# Side-chain swaps in a nanobody against an Anatolevirus minor tail protein

Target, the minor tail protein or one domain of it: MTISAKPAIIFADIVLSVGRETRIGFRLFDRERTPIDVSGARASITVTDRHKALLLTAEGVAQDNTVMFFLESPQTVPDVGEYVATIDQNPFNQPRVAQGLVRFDRTATR

Starting nanobody: QVQLQESGGGLVQAGGSLRLSCAASGNISSLYTMGWYRQAPGKEREFVAAISGGGDTYYADSVKGRFTISRDNAKNTVYLQMNSLKPEDTAVYYCASLSRGYWGQGTQVTVSS

Modelled complex:
């Protein structure tokens, strides 16, 4: 079995819009800053509050060196949460590709 | 409280075509990005195609050029036109709301050689 390069985890905070779709994309590189082709991989994201209670989970799109998520937050959310994004079918030992804080931007709509 | 109902699956010979439909009902005040995933027996579910509310389209490399996703927002329906079908396209196809995490029950597509 050939071992491929492991993606460097992206540490970045994101903003999700309450009441509309937010598009979030991550470009993936190995530790030597070479783009990693993740086409065909299953991409997932999990968003929680500070107590690890689930707020949302979604599958995304993995194509070329990019994973992309299309997210709408629940209506009832804290001011700040956390997220982890992962890919499956990645040949690396650690499937996590991004993580950070989530700020929820409340545009008033009812 | 959103229901997604797939239709249009079936048995078809290699080289043939099928058109899948996904009708959304229930509390659908905003369904943004919609898509299709598929799962073959013994394999993990994989991405097939997606279309945003604004009409941008995304395709897995394995189907690009053969499959076309489209939507009719007035009918809250998403379509997957599948041309030049191959035996490796055999799977259960699931409609999904990517932004809200809703899934349909799936429709079987079987491509015979």
């Amino acid at each position: 079995m050939t071992i491929s390069a492991k993606p460097a985890i992206i540490f970045a905070d994101i903003v999700l819009s309450v009441g509309r779709e937010t598009r979030i994309g991550f470009r993936l590189f190995d530790r030597e800053r070479t783009p990693i082709d993740v086409s065909g991989a299953r991409a997932s994201i999990t968003v929680t509050d500070r107590h690890k209670a689930l707020l949302l989970t979604a599958e995304g799109v993995a194509q070329d060196n990019t994973v992309m998520f299309f997210l709408e937050s629940p209506q009832t959310v804290p001011d700040v949460g956390e997220y982890v994004a992962t890919i499956d079918q990645n040949p690396f030992n650690q499937p996590r590709v991004a993580q950070g804080l989530v700020r929820f931007d409340r545009t008033a709509t009812r | 409280q959103v229901q997604l109902q797939e239709s249009g699956g079936g048995l078809v010979q290699a080289g043939g075509s099928l058109r899948l439909s996904c009708a959304a009902s229930g509390n659908i005040s905003s369904l943004y990005t919609m898509g299709w995933y598929r799962q073959a027996p013994g394999k993990e579910r994989e991405f097939v195609a997606a279309i945003s509310g604004g009409g941008d389209t995304y395709y897995a490399d394995s189907v690009k050029g053969r499959f076309t996703i489209s939507r009719d927002n007035a009918k809250n329906t998403v379509y997957l036109q599948m041309n030049s079908l191959k035996p490796e396209d055999t799977a259960v196809y699931y409609c999904a709301s990517l932004s809200r995490g809703y899934w349909g029950q799936g429709t079987q597509v079987t491509v015979s050689s």

The site combines target strands carrying R23, E59, V61, Q63, M68 and F70 with loops carrying G19, R20, E21 and E72, so it offers both hydrophobic and charged surface. Initially, the nanobody's CDR1 lies against target R20 and E21, CDR2 reaches target R23, M68 and F70, and CDR3 meets target E21 and F70.

All structures and outcomes here come from comparing computed predictions, not from measurements. Residues belong to the binder unless marked as the target's, and numbering is sequential along each chain rather than by an antibody scheme. The parent is the best design so far, from which each mutant is made and against which it is judged.

## 1. T33->H, Y58->F, Y59->D, S99->N

Q: Is the mutant with T33->H, Y58->F, Y59->D and S99->N an improvement in predicted binding?

A: No, it is a large regression. In the parent, T33 hydrogen-bonds to target E21, Y58 to target R23, and the Y59 backbone to target Q63, while S99 rests against target E21. The mutant cannot be placed reliably on the target, and no single swap can be blamed.

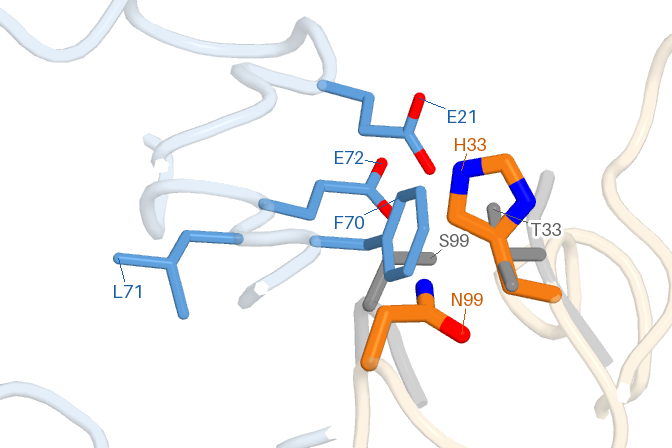
S99->N and T33->H near target E21 and F70, with old side chains gray, new ones orange and target residues blue. Each close-up shows one of several predicted models, with close polar atoms joined by dashes; a bond that most other predictions lack is treated as absent in the text.

## 2. S52->D, D56->Y, L98->F, S99->M

Q: True or false: with S52->D, D56->Y, L98->F and S99->M, predicted binding is weaker than the parent's.

A: True, and by a wide margin. No dependable binding geometry emerges. Tyrosine cannot keep the D56 salt bridge to target R23, and the larger CDR3 side chains may crowd target F70 and E21.

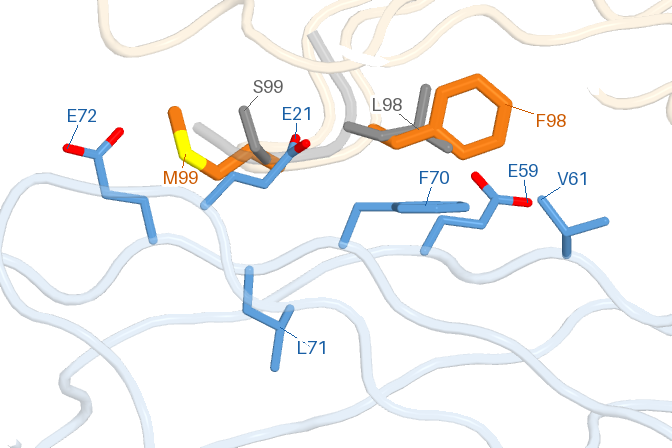
S99->M and L98->F beside target E21, E59 and F70.

## 3. Y32->R

Q: How is Y32->R expected to alter recognition of the target?

A: Predicted recognition improves, and this mutant becomes the parent. In CDR1, tyrosine lies against target R20 and E21. Arginine keeps the latter contact, hydrogen-bonds to the target G19 backbone and forms a salt bridge with target E72. A long, positive side chain plausibly suits these acidic loops. S99 also gains contact with target L71.

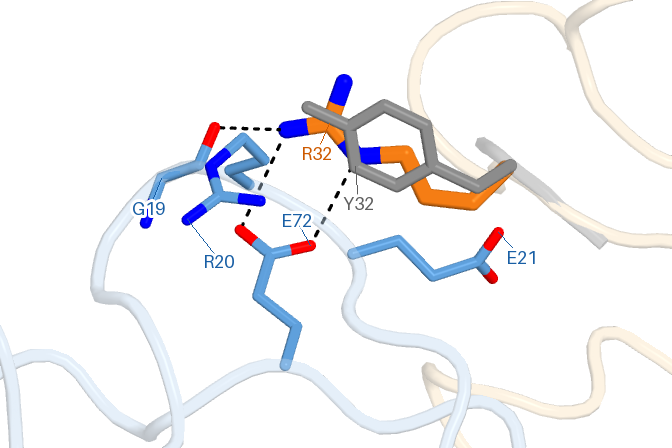
Y32->R among target G19, R20, E21 and E72.

## 4. T33->S

Q: Does T33->S favour or disfavour binding in the model?

A: It disfavours predicted binding, so the parent stays. Serine keeps threonine's hydrogen bonds to target E21 and its contact with target F70, and S52, Y58 and S99 even gain interactions. Losing the methyl group might loosen local packing, but the contacts do not explain the decline.

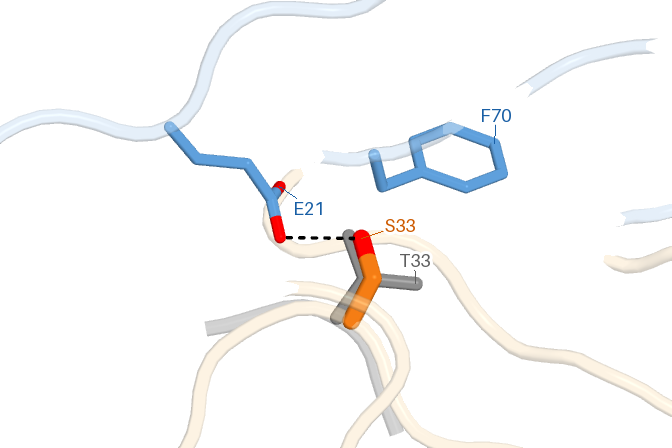
T33->S next to target E21 and F70.

## 5. T33->N, D56->G, Y58->F, S99->N

Q: Do T33->N, D56->G, Y58->F and S99->N leave predicted binding intact?

A: No, they impair it severely. The mutant's position on the target is uncertain. Phenylalanine lacks the hydroxyl that Y58 offers target R23, and both asparagines replace small residues touching target E21 and F70. Any of these changes could contribute.

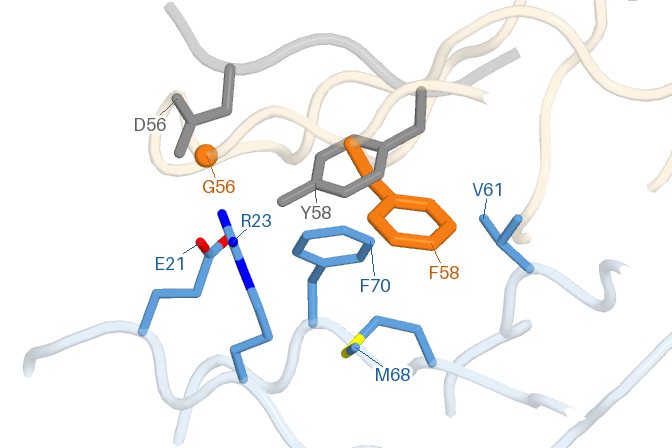
Y58->F and D56->G with target R23, M68 and F70.

## 6. R32->K, T33->S, Y58->M, L98->M

Q: Does combining R32->K, T33->S, Y58->M and L98->M improve computed binding?

A: No, it is a major step back, with no trustworthy complex. Lysine keeps the charge facing target E72 but offers fewer hydrogen-bonding options than arginine. Methionine at 58 removes the ring lying on target M68 and F70, another possible cost.

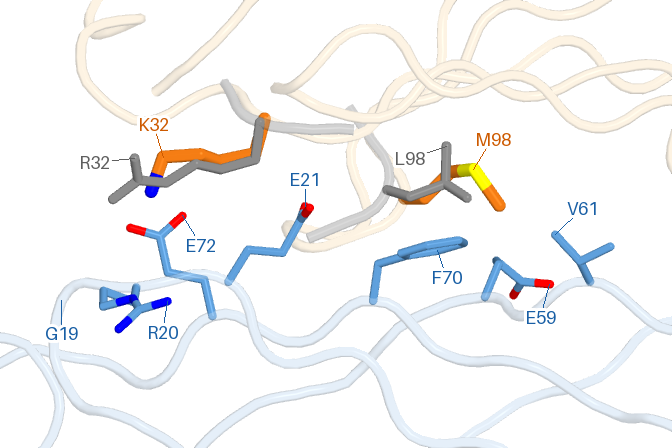
R32->K and L98->M with target G19, E21, F70 and E72.

## 7. Y59->F

Q: True or false: the Y59->F mutant is predicted to bind less tightly than the parent.

A: False; predicted binding is roughly equal, and the parent is kept. This CDR2 residue hydrogen-bonds to target Q63 through its backbone both before and after, which probably explains why the side-chain hydroxyl is dispensable.

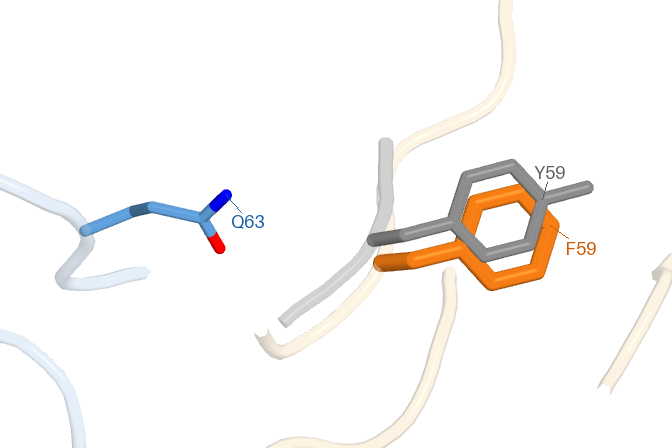
Y59->F beside target Q63.

## 8. S29->R, L31->G, T33->S, Y59->F

Q: How do S29->R, L31->G, T33->S and Y59->F change the way the binder recognises the target?

A: Modelled recognition improves, and all four swaps pass into the new parent. R29 brushes target G19 and E72, whereas serine has no lasting contact. Position 31 has no steady partner either way, and 33 and 59 keep theirs.

As in mutant 4, S52 gains packing against target F70, Y58 reaches target V61, and S99 forms a backbone hydrogen bond with target F70. The R45 salt bridge to target E59 and the L98 contact with target F70 disappear. Since T33->S alone hurts and Y59->F alone is neutral, the gain may come from 29, 31 or the combination.

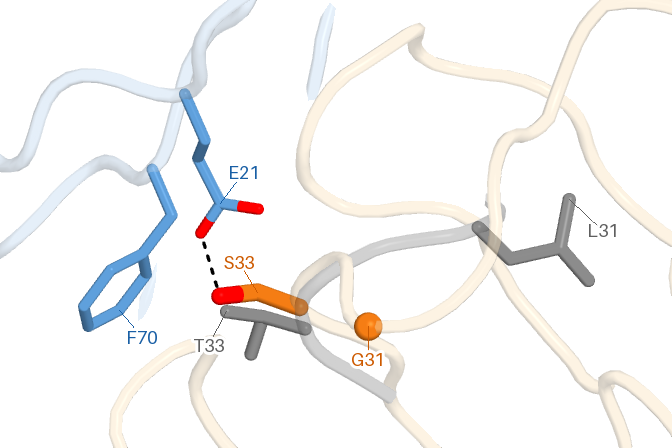
T33->S and L31->G with target E21 and F70.

## 9. S33->A, F59->L, L98->I, S99->T

Q: Comment on whether S33->A, F59->L, L98->I and S99->T favour or disfavour binding.

A: They strongly disfavour predicted binding, and no clear docking is found. Alanine has no hydroxyl to offer target E21. Isoleucine and threonine branch close to the main chain, which could disturb the backbone hydrogen bonds between S99 and target F70 and E72.

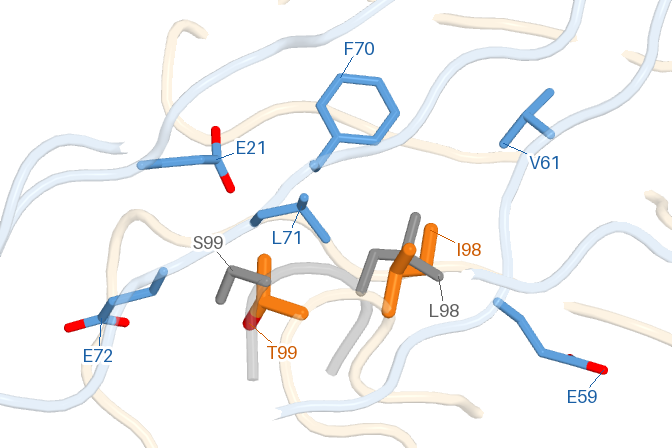
S99->T and L98->I near target E59, F70 and E72.

## 10. S99->W

Q: Does S99->W leave binding intact?

A: No, predicted binding is badly impaired. In CDR3, S99 nestles against target E21 and L71 while pairing its backbone with that of target F70 and E72. Tryptophan yields no reliable arrangement, probably because its bulky rings prevent such a close approach.

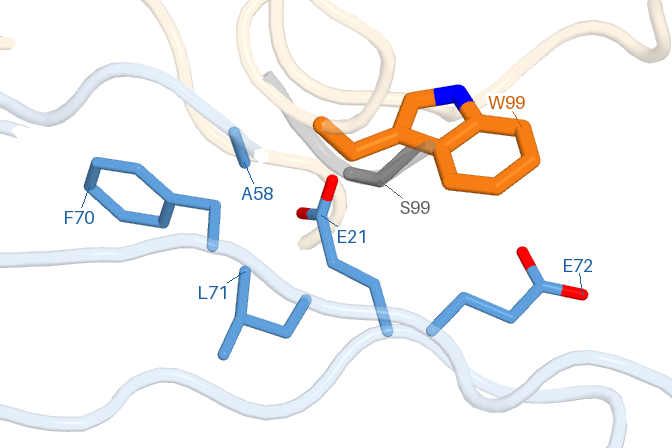
S99->W amid target E21, A58, F70, L71 and E72.

## 11. S99->R

Q: Is S99->R an improvement in expected binding?

A: No, it is a steep regression. Arginine might seem a good partner for target E21 and E72, both of which serine contacts, yet the mutant has no convincing placement. Together with the tryptophan result, this suggests that space matters more than charge here.

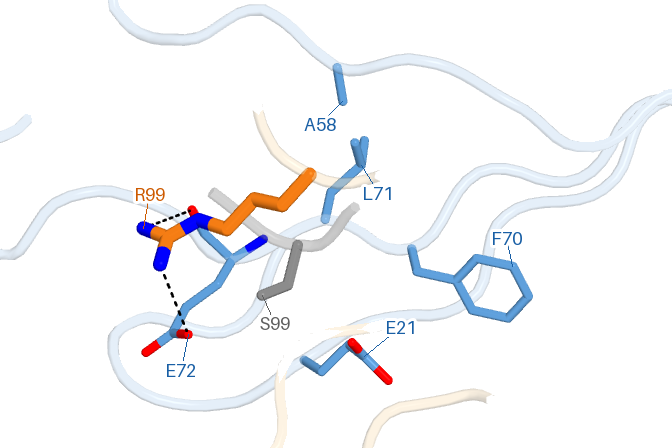
S99->R amid target E21, A58, F70, L71 and E72.

## 12. R32->V, S33->T, G53->N, L98->Y

Q: True or false: R32->V, S33->T, G53->N and L98->Y together weaken modelled binding.

A: True, it is far weaker. Valine only grazes target E21 and E72, giving up arginine's salt bridge and hydrogen bond. Residue 98 shifts from target E59 to target V61, while 33 and 53 keep their contacts. New polar links elsewhere, including Y58 to target R23, apparently do not compensate, though the swaps' separate costs are unknown.

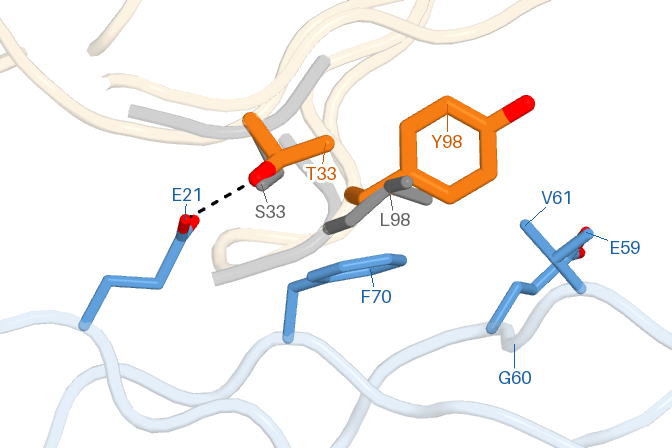
L98->Y and S33->T with target E21, E59, V61 and F70.

## 13. G53->D, D56->S, L98->P, S99->K

Q: What do G53->D, D56->S, L98->P and S99->K do to recognition?

A: Predicted recognition worsens greatly, leaving the interface unresolved. Several causes are plausible: D53 brings negative charge near target E21, S56 cannot form a salt bridge with target R23, and proline and lysine may distort CDR3 where it pairs with the target backbone.

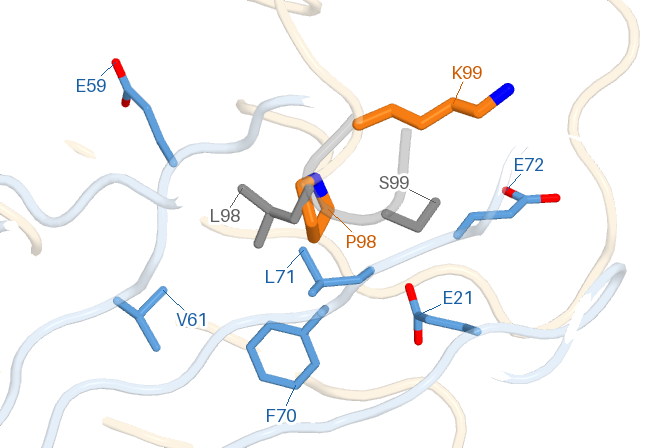
S99->K and L98->P near target E21, E59, F70 and E72.

## 14. R32->S

Q: Does R32->S work for or against binding?

A: It favours predicted binding, and the mutant becomes the parent. Serine only skims target E21, surrendering arginine's links to target G19 and E72. However, R29 now packs against target G19, and in this mutant it also hydrogen-bonds to that residue's backbone and forms a salt bridge with target E72. One arginine seems to suffice, and a small residue at 32 may give R29 room.

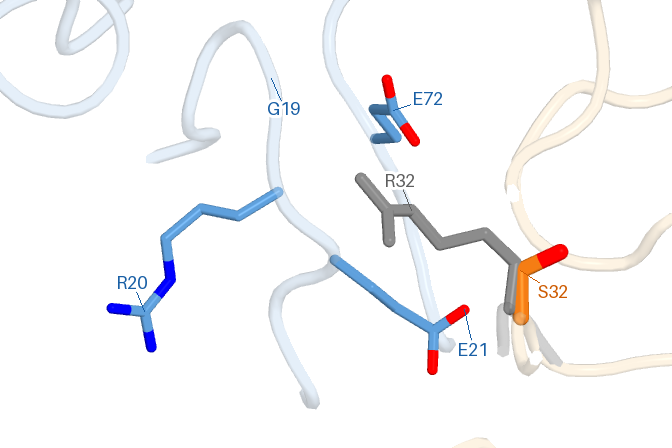
R32->S among target G19, R20, E21 and E72.

## 15. S33->H, A50->W, L98->Y, S99->M

Q: Is binding preserved after S33->H, A50->W, L98->Y and S99->M?

A: No, computed binding suffers heavily, and no credible complex forms. Every swap adds bulk: at 33 and 99 beside target E21 and F70, at 50 near target V61, and at 98 against target E59. Crowding is a reasonable inference.

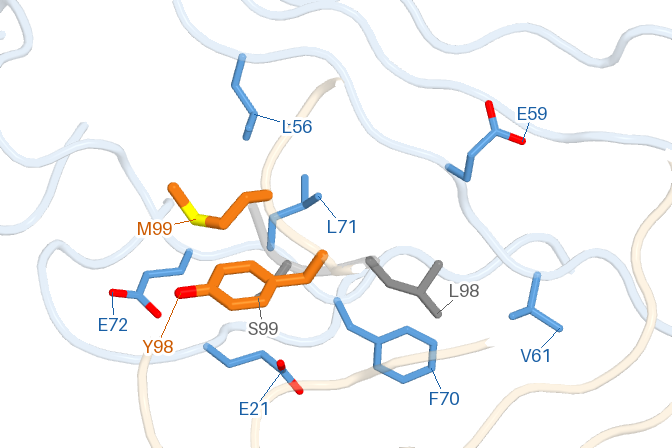
S99->M and L98->Y, overlaid on the parent's pose, near target E21, E59 and F70.

## 16. S32->N

Q: Does S32->N represent an improvement in predicted binding?

A: No, it is a large setback. Asparagine trades serine's light touch on target E21 for a hydrogen bond to target E72. Meanwhile, R29 loses its hydrogen bond and packing with target G19, and L98 loses its packing on target E59. The new bond appears to come at the expense of more useful contacts.

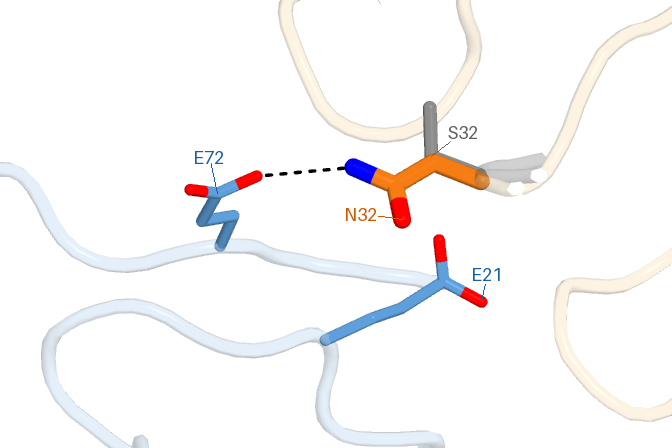
S32->N beside target E21 and E72.

## 17. Y58->R

Q: True or false: the Y58->R mutant is expected to hold the target less tightly than the parent does.

A: True, much less tightly. The CDR2 tyrosine covers the hydrophobic patch of target V61, M68 and F70, whereas arginine gives no dependable fit. A flexible, charged chain probably covers this patch poorly and may be repelled by target R23.

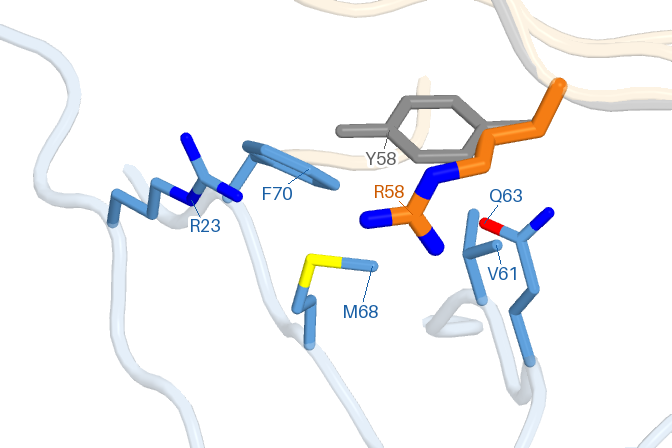
Y58->R, overlaid on the parent's pose, with target R23, V61, M68 and F70.

## 18. L98->Y

Q: How does L98->Y affect recognition of the target?

A: Modelled recognition worsens sharply. Leucine lies against target E59, while the tyrosine mutant cannot be positioned with confidence. The longer, rigid ring may fit poorly beside the backbone pairing at 99. Mutant 12 does accommodate it against target V61, but also fares badly.

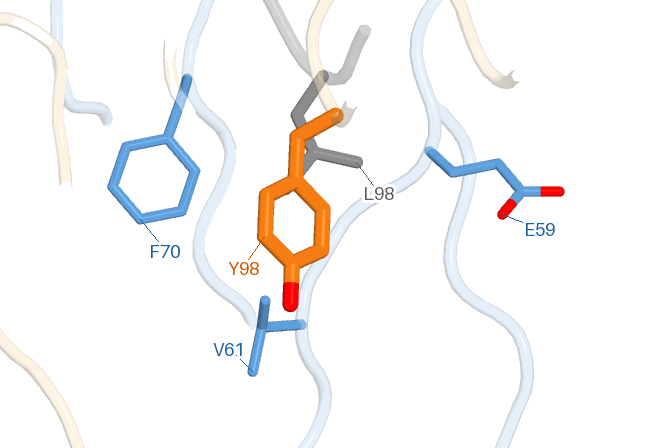
L98->Y near target E59, V61 and F70.

## 19. R29->H, D56->T, Y58->F, G101->D

Q: Comment on whether R29->H, D56->T, Y58->F and G101->D help or hinder binding.

A: They greatly hinder predicted binding, and the docking is uncertain. Histidine, shorter and mostly neutral, is unlikely to replace R29 at target G19 and E72. D101 also adds bulk and charge where glycine skirts target L56, T57 and A58. Neither effect can be separated from the swaps at 56 and 58.

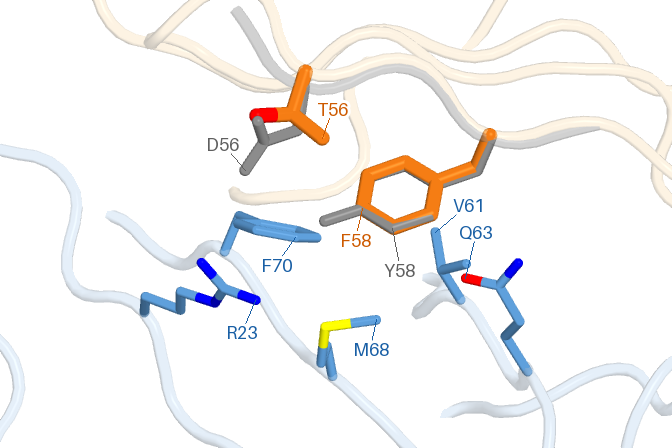
Y58->F and D56->T, overlaid on the parent's pose, with target R23, M68 and F70.

## The resulting design

Mutant 14 is the best overall, with far better predicted binding than the start and a confidently modelled interface. Its net swaps are S29->R, L31->G, Y32->S, T33->S and Y59->F.

Final sequence: QVQLQESGGGLVQAGGSLRLSCAASGNIRSGSSMGWYRQAPGKEREFVAAISGGGDTYFADSVKGRFTISRDNAKNTVYLQMNSLKPEDTAVYYCASLSRGYWGQGTQVTVSS

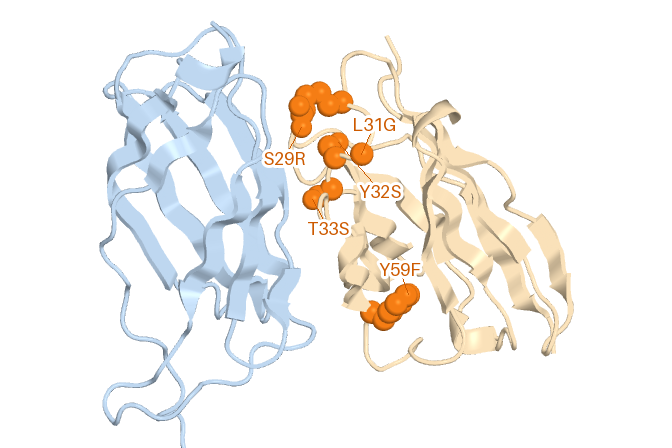
The whole final complex, with the target pale blue, the binder pale orange and side chains that differ from the start as orange spheres.

## What this target wants from a binder

The predictions favour a CDR1 arginine reaching target G19 and E72. Position 32 can supply it, but with R29 present, serine at 32 does better than arginine and much better than asparagine. Position 33 appears to suit a small hydroxyl residue that bonds to target E21 and touches target F70. Threonine wins the direct comparison, although the best design carries serine.

The hydrophobic patch of target V61, M68 and F70 is covered by aromatic Y58, helped by F47 and S52. In CDR3, the predictions favour small S99, whose backbone pairs with target F70 and E72, and leucine at 98, which joins framework Y37 and W103 against target E59. Position 59 of the binder accepts tyrosine or phenylalanine.

The predictions argue against large residues at 99, tyrosine at 98 and arginine at 58, even where a new charge pair or extra packing looks possible.